# A nanobody against a PemK/MazF family toxin

A phenylalanine set in a strand, with an isoleucine beside it, is the landmark of this site on a type II toxin-antitoxin system PemK/MazF family toxin from Piscibacillus salipiscarius. All structures and outcomes here come from computer prediction, and real binding may differ.

The target, possibly one domain of the protein: MKSKSEFDVKRGMILLANLKGLLTSKYGTLKPVLVIQNDKGNKHSPCTIVVVSNGEKDKRGFFVWDFDLVFTIDKKRLQSFIGYILSDELWKIQDTLNQSLISVKQS

The starting nanobody: EVQLVESGGGLVQPGGSLRLSCAASGSGFRVVSSAWYRQAPGKGRELVAGINRDGGTDYADSVKGRFTISRDNAKNTLYLQMNSLRPEDTAVYYCAFVVRPLDTGDWTDYWGQGTLVTVSS

Here is the predicted structure of the unmutated complex.
């Protein structure tokens, strides 16, 4: 008998994730994360790329994403589903993330 | 502390219907979202349907049009109406709630123990 716990992780998913060892212990370990990796990578890799939120929402009700906190994480860290981000918001986040990264390597 | 109790699973013929319930108990928290998952023997856990605090819903492609997630906020109860059931829907179904304490605290989730749904002729 085998039991597996894993999600079909897709770009744009907002999930609760265990970030133990990645953030200071004063904030706890469970945070909302946004999956920003493309779905080809999500399908074929044990890892994905996420942006972290402290859980606060803006006036429009969207999570505030911390673009200093971008991680490649093992998918096993991903727990409960929270929702999907709107496509227009995902595009804005991608644009903002590019501006926040100081040393982004290009192919 | 939150406790989740699922009910409504059972044996049903293909084409039949079932309604799953997941009652949450406890206080001092805010429900951010809740969802149903399923796990068939030898397979990974799959998101079936989710509903957030604002009422927005999401469904796996395999269940769209057949399953409906809903919530009764007064009873803190999550429902999954499953229609036109197929043998491939056979699985243990789990509910989960993502919660935030009303005071300053960490996010967390709670999971039920699961309820078995068997679709067989």
């Amino acid at each position: 008998m085998k039991s597996k716990s894993e999600f079909d992780v897709k770009r744009g998913m907002i999930l609760l994730a265990n970030l133990k060892g990645l953030l200071t212990s004063k904030y706890g370990t469970l945070k909302p994360v946004l999956v920003i990796q493309n779905d080809k990578g999500n399908k074929h890799s044990p890892c994905t790329i996420v942006v972290v939120s402290n859980g606060e929402k803006d006036k429009r009700g969207f999570f505030v994403w911390d673009f200093d906190l971008v991680f490649t994480i093992d998918k096993k860290r991903l727990q409960s589903f929270i929702g999907y981000i709107l496509s227009d918001e995902l595009w804005k986040i991608q644009d903002t993330l590019n501006q926040s990264l100081i040393s982004v390597k290009q192919s | 502390e939150v406790q989740l109790v699922e009910s409504g699973g059972g044996l049903v013929q293909p084409g039949g219907s079932l309604r799953l319930s997941c009652a949450a108990s406890g206080s001092g928290f805010r429900v951010v979202s809740s969802a149903w998952y399923r796990q068939a023997p030898g397979k990974g856990r799959e998101l079936v349907a989710g509903i957030n605090r604002d009422g927005g819903t999401d469904y796996a492609d395999s269940v769209k049009g057949r399953f409906t997630i809903s919530r009764d906020n007064a009873k803190n109860t999550l429902y999954l109406q499953m229609n036109s059931l197929r043998p491939e829907d056979t699985a243990v179904y789990y509910c989960a709630f993502v919660v935030r304490p009303l005071d300053t605290g960490d996010w967390t989730d709670y999971w039920g123990q699961g309820t078995l749904v068997t679709v067989s002729s």

Residues are numbered sequentially along each chain, without an antibody numbering scheme. Each mutant is built on the current lead, the best design so far, and compared with it. Edited residues always belong to the binder.

## The Phe81 strand and its surroundings

What does V98G do to a CDR3 valine that rests against the target's Ile82? The edit is predicted to be strongly deleterious, leaving no reliable binding pose. Glycine removes the hydrophobic side chain and loosens the backbone, and either could unsettle the interface.

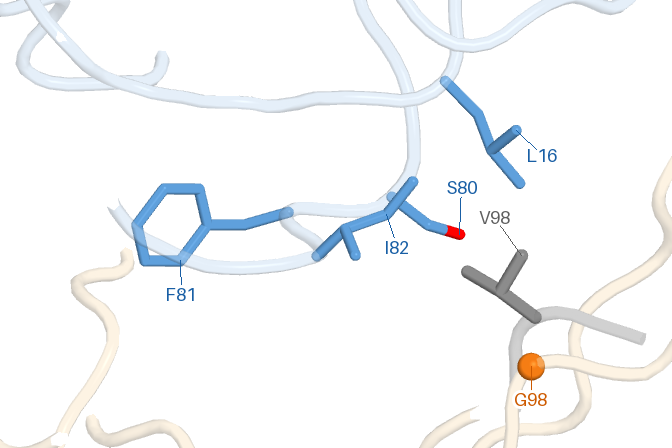
V98G near the target's Leu16, Ser80, Phe81 and Ile82, with the old side chain in gray, the new one in orange and target residues in blue. Each close-up shows one of several predicted models, with close polar atoms joined by dashes; some don't hold up in repeat predictions, and the text doesn't count them.

How does D58E with D106G fare, given that Asp58 in CDR2 lies against the target's Phe81 and Tyr84, while Asp106 in CDR3 has no lasting contact? The pair is predicted to be severely deleterious, and no dependable pose emerges. A longer acid may suit the aromatic patch poorly, or glycine may slacken CDR3.

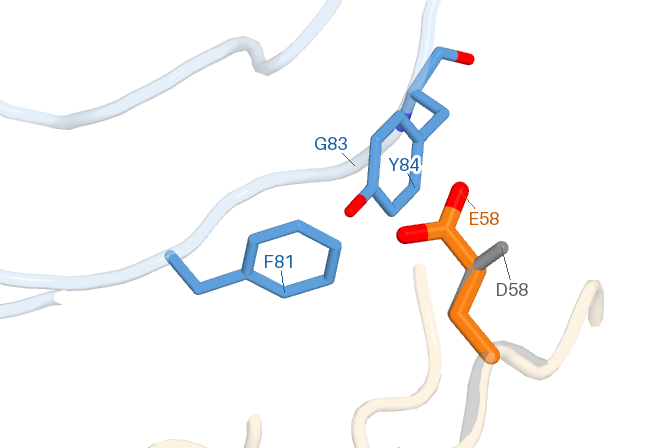
D58E, overlaid on the earlier design's pose, near the target's Phe81, Gly83 and Tyr84.

Gly50 in CDR2 grazes the target's Phe81, and Trp107 in CDR3 covers Leu16, Pro32, Gly55 and Phe63. What follows from G50H plus W107F? This mutant is predicted to be neutral and is set aside. His50 meets Phe81 and Ile82 and hydrogen-bonds to the Ile82 backbone, while Phe107 keeps the tryptophan's partners. The binder's Asp58 loses Phe81, so gains and losses may cancel.

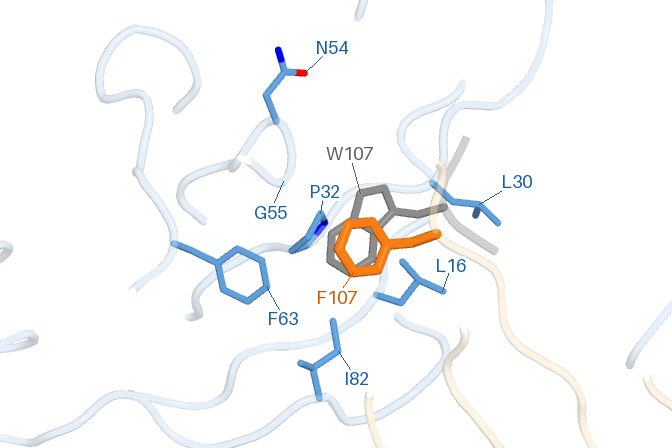
W107F among the target's Leu16, Pro32, Gly55 and Phe63.

## CDR3 around Leu16

Does T108A matter, when Thr108 only brushes the target's Leu16 and Leu30? It is predicted to be beneficial, and the mutant becomes the current lead. Ala108 brushes the same leucines, so contacts do not explain the gain. A small nonpolar residue may simply sit more comfortably there.

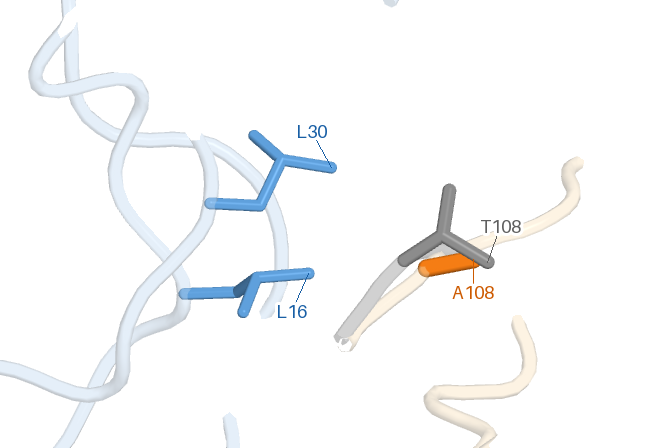
T108A beside the target's Leu16 and Leu30.

Asp109 lies against the target's Leu16 and Ser80 and hydrogen-bonds to Gln79 and Ser80. What is the effect of lengthening it with D109E? The prediction is strongly deleterious, with no trustworthy pose. Since the charge is unchanged, the likely issue is reach: an extra methylene may push the carboxylate past its partners.

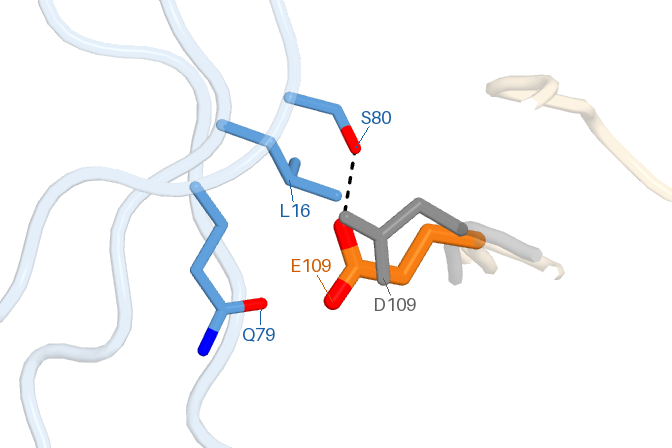
D109E near the target's Leu16, Gln79 and Ser80.

## CDR1, CDR2 and the hydrophobic patches

What happens with D58F and W107F together? In the current lead, Asp58 touches the target's Phe81 and Tyr84, and Trp107 touches Leu16, Leu30, Pro32, Gly55 and Phe63. The combination is predicted to be beneficial, and both edits are carried forward.

Phe58 adds the target's Met13 to its partners, and Phe107 gives up only Leu30. Elsewhere, the binder's Arg100 gains a hydrogen bond to the Gly55 backbone, while its Tyr37 and Trp111 lose packing against Phe81 and Ser80, respectively. A ring plausibly suits Met13 and Phe81 better than an acid does, though neither edit is tested alone.

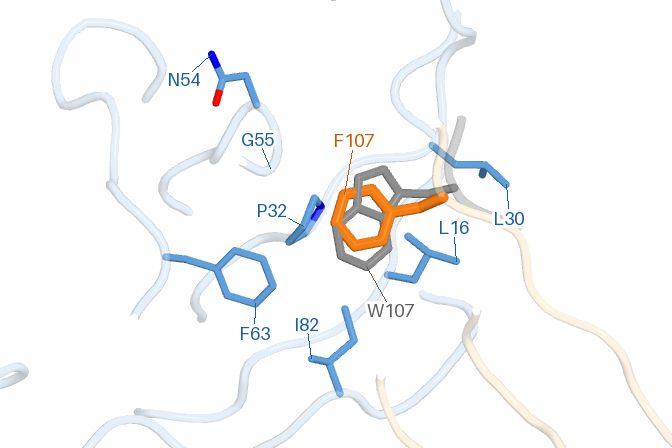
W107F with the target's Leu16, Leu30, Pro32, Gly55 and Phe63.

Ser33 in CDR1 hydrogen-bonds to the backbone of the target's Phe81 and nestles against Ile82, which Asn52 in CDR2 just skims. How does the interface respond to S33N with N52I? The mutant is predicted to be highly deleterious and has no convincing pose. Asparagine may be too large for a spot so near the target's backbone, but Ile52 could also be responsible.

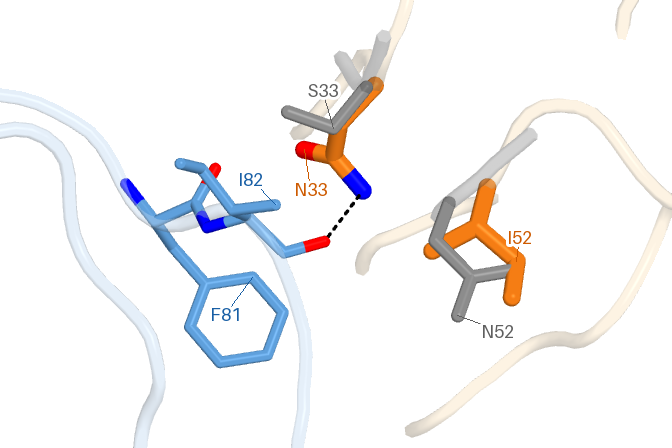
S33N and N52I beside the target's Phe81 and Ile82.

Arg53 in CDR2 has no regular partner on the target, so what comes of reversing its charge with R53E? The edit is predicted to be neutral and is not kept. Glu53 does form a salt bridge with the target's Lys57. Such a pair may gain little if it must compete with water.

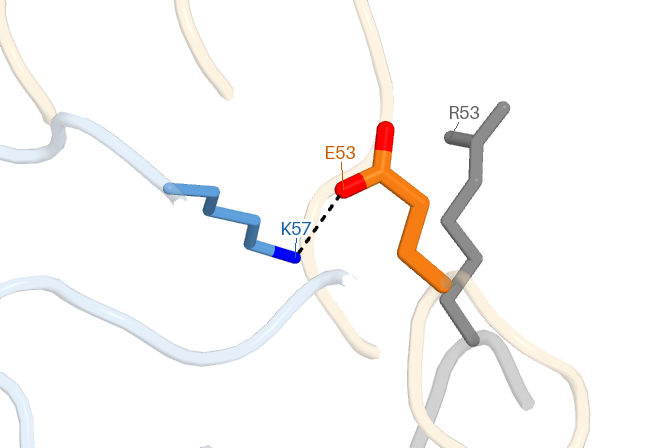
R53E and the target's Lys57.

What about S33K with F107V, replacing the serine bonded to the target's Phe81 backbone and the ring spanning Leu16, Pro32, Gly55 and Phe63? A large deleterious effect is predicted, with no reliable pose. Lysine may crowd the strand, and valine may be too short to cover the ring's patch. Either could suffice.

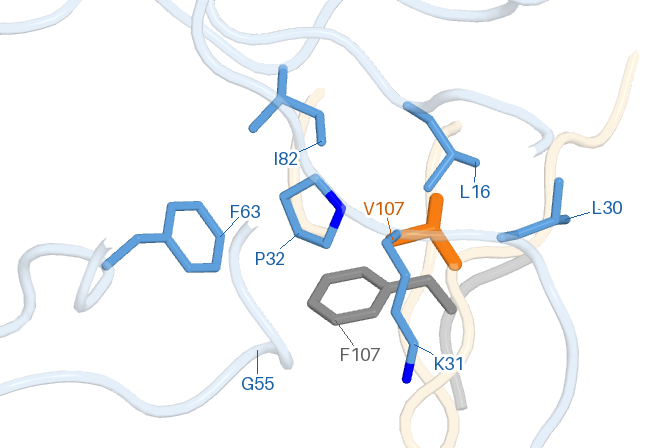
F107V, overlaid on the earlier design's pose, near the target's Leu16, Pro32, Gly55 and Phe63.

Asn52 skims the target's Ile82, and Arg53 still has no steady contact. What is the result of N52D plus R53E? The pair is predicted to be beneficial and joins the current lead.

Glu53 again bridges to the target's Lys57, Asp52 lightly touches the stretch from Phe81 to Tyr84, and the binder's Val98 now reaches Leu16. Because R53E alone is neutral on the same parent, N52D makes the difference, by itself or in cooperation with Glu53. Its light contacts offer little explanation, though added negative charge may suit the neighborhood of Lys57.

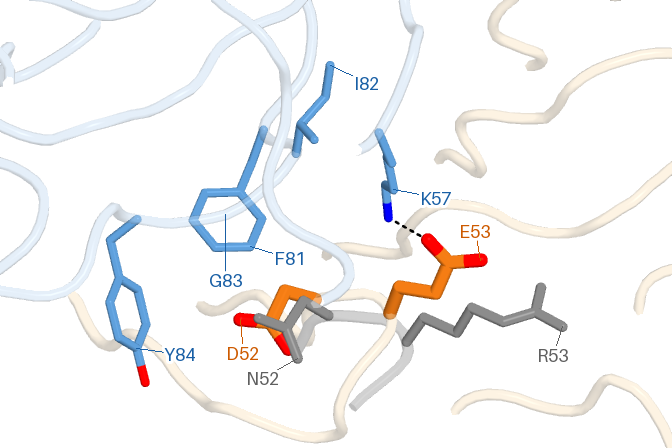
N52D and R53E with the target's Lys57, Phe81, Ile82, Gly83 and Tyr84.

## Packing from Leu16 to Met13

Val98 now sits against the target's Leu16 and Ile82, and Ala108 grazes Leu16 and Leu30. How do the larger residues of V98L and A108R fare? They are predicted to be strongly deleterious.

Leu98 retains only Ile82, and Arg108 finds no steady partner. The binder's Asp109 loses its packing on Leu16 and Ser80, and its Arg100 no longer lies against Gly55. Binder Ser33 gains contact with Phe81 and binder Asp61 forms a salt bridge with Lys10, without making up the loss. Added bulk at either edited position may shift CDR3 away from the target.

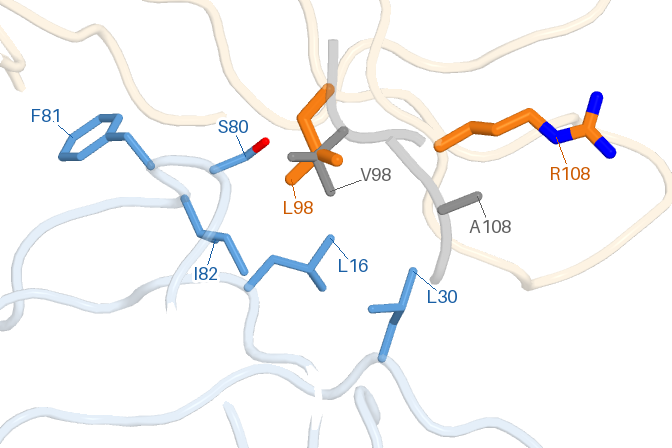
V98L and A108R near the target's Leu16, Leu30, Ser80, Phe81 and Ile82.

Where do G50A and F58Y lead, with Gly50 barely meeting the target's Phe81 and Phe58 resting on Met13 and Phe81? The mutant is predicted to be severely deleterious, and its pose is undetermined. The larger His50 was tolerated in an earlier setting, so size at position 50 is not a sufficient explanation. The tyrosine hydroxyl may fit poorly, or Ala50 may crowd the neighboring ring.

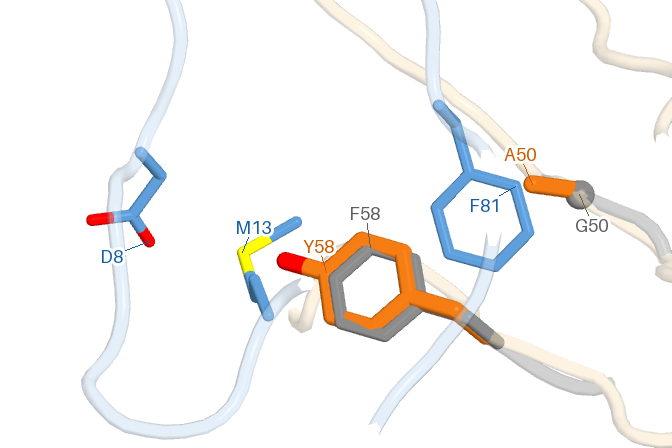
F58Y and G50A, overlaid on the earlier design's pose, near the target's Asp8, Met13 and Phe81.

What if Gly50, at the edge of the target's Phe81, and Thr57, which has no stable contact, receive G50N and T57P? This is predicted to be deleterious. Asn50 settles against Phe81, and Pro57 still has no partner. However, the binder's Leu47, Phe58 and Val98 lose the target's Phe7, Met13 and Leu16, respectively. Either edit may distort CDR2 enough to tilt the binder.

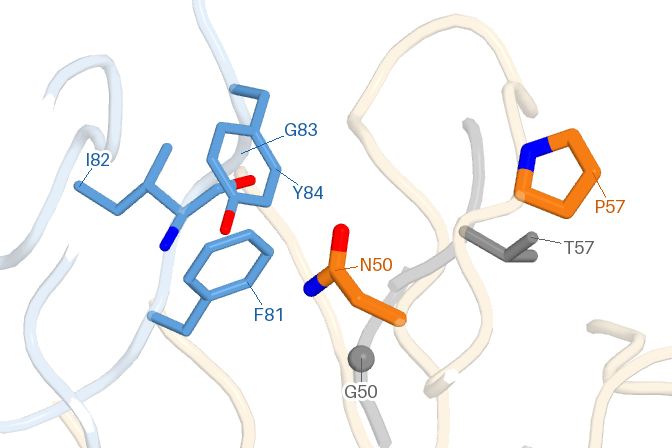
G50N and T57P near the target's Phe81, Ile82, Gly83 and Tyr84.

Asp109 touches the target's Leu16 and hydrogen-bonds to Gln79 and Ser80. What does a ring do here, in D109Y? The edit is predicted to be deleterious, although a pose remains. Tyr109 spreads over Leu16, Leu30, Gln79 and Ser80 and keeps the bond to Gln79, but the bond to Ser80 disappears and the binder's Phe58 loses Met13. Together with the glutamate result, this suggests that aspartate's precise geometry matters more than extra surface.

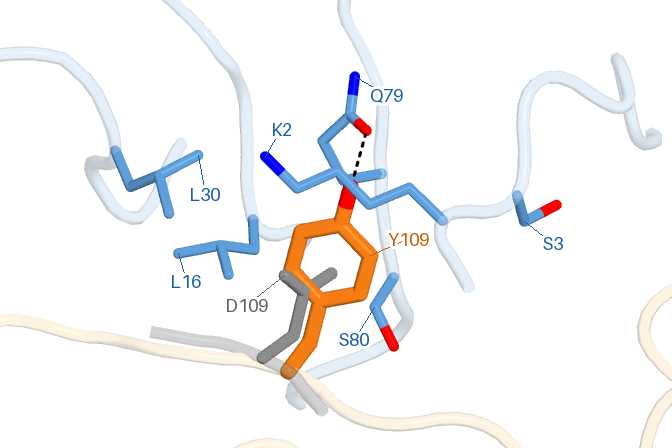
D109Y near the target's Leu16, Leu30, Gln79 and Ser80.

## The Pro32 and Phe63 patch and the Ile82 contacts

Asp52 lightly touches the target from Phe81 to Tyr84, and Phe107 covers Leu16, Pro32, Gly55 and Phe63. What is the effect of D52P with F107S? It is predicted to be highly deleterious, with no credible pose. Serine would leave a hydrophobic patch uncovered, while proline removes a charge and may reshape CDR2.

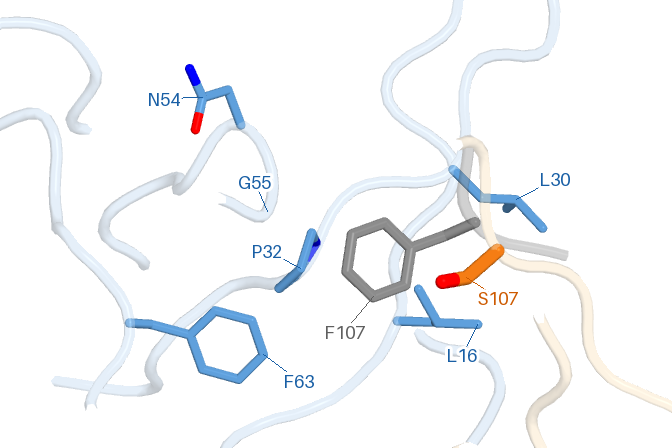
F107S near the target's Leu16, Pro32, Gly55 and Phe63.

How do S33T and F107I compare with the serine at the target's Phe81 and Ile82 and the ring over its Pro32 patch? The prediction is strongly deleterious, again without a dependable pose. Threonine keeps the hydroxyl but adds a methyl, and isoleucine is hydrophobic but not flat. Shape may matter at both positions, though the pairing prevents separating them.

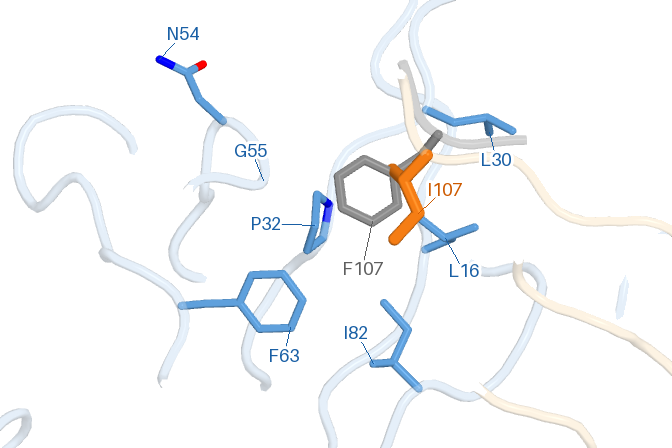
F107I near the target's Leu16, Pro32, Phe63 and Ile82.

What follows when T57P, at a residue without lasting contacts, accompanies V98D, at the valine touching the target's Leu16 and Ile82? The mutant is predicted to be severely deleterious and yields no reliable pose. Burying an acid between hydrophobic side chains is probably costly. The earlier Pro57 mutant kept its pose, which points toward Asp98 without isolating it.

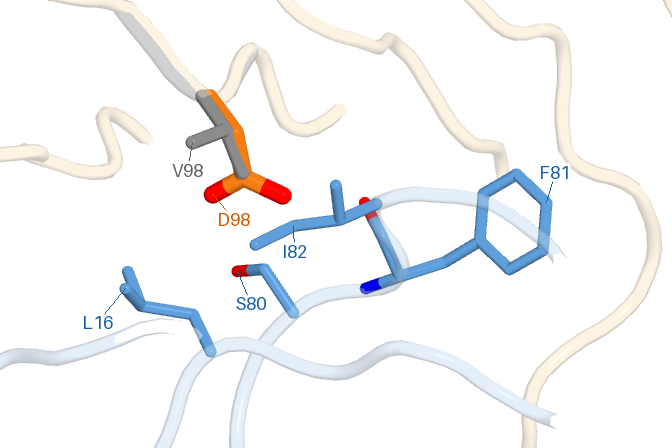
V98D, overlaid on the earlier design's pose, near the target's Leu16, Ser80, Phe81 and Ile82.

Val32 in CDR1 just grazes the target's Ile82, while Phe107 lies over Leu16, Pro32, Gly55 and Phe63. What do V32F and F107W bring? They are predicted to be neutral, and the current lead stands. Phe32 reaches the target's Lys57 and Phe63, and Trp107 adds Leu30. The binder's Ser33 gains packing with Phe81, but its Arg100 loses packing with Gly55. Either aromatic ring seems acceptable at position 107.

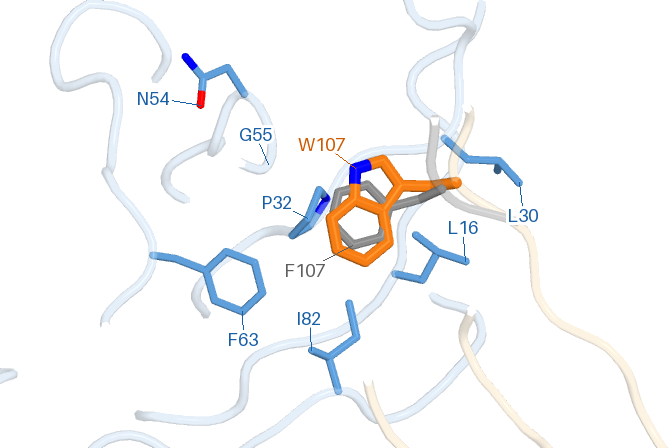
F107W among the target's Leu16, Leu30, Pro32, Gly55 and Phe63.

## What this target wants from a binder

The best design carries N52D, R53E, D58F, W107F and T108A. It is predicted to be far better than the start, with moderate confidence in the modelled interface.

Its sequence: EVQLVESGGGLVQPGGSLRLSCAASGSGFRVVSSAWYRQAPGKGRELVAGIDEDGGTFYADSVKGRFTISRDNAKNTLYLQMNSLRPEDTAVYYCAFVVRPLDTGDFADYWGQGTLVTVSS

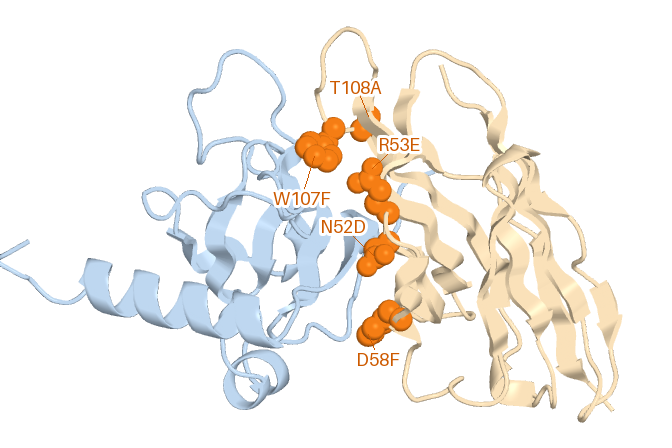
The whole final complex, with the target in pale blue, the binder in pale orange and side chains that differ from the start as orange spheres.

The predictions favor a close fit along the target's strand from Gln79 to Ile82. The binder's Val98 supplies a compact hydrophobic side chain against Leu16 and Ile82, and its Asp109 supplies a short acid for Gln79 and Ser80. Single edits support both choices. Binder Ser33 and Tyr37 hydrogen-bond to the Phe81 backbone, and framework residues Tyr37 and Leu47 pack against the target's Phe7.

On either side, the predictions favor rings: phenylalanine at binder position 58 for Met13 and Phe81, and phenylalanine or tryptophan at 107 for Leu16, Pro32, Gly55 and Phe63. They also favor alanine at 108, and Asp52 combined with a Glu53 that pairs with the target's Lys57.

They argue against glycine at 98 and longer side chains at 109. From paired edits only, they also caution against enlarging Ser33, placing leucine or an acid at 98, removing the ring at 107, or using glutamate or tyrosine at 58. A new contact alone is no guarantee of better predicted binding, especially when established ones are lost elsewhere.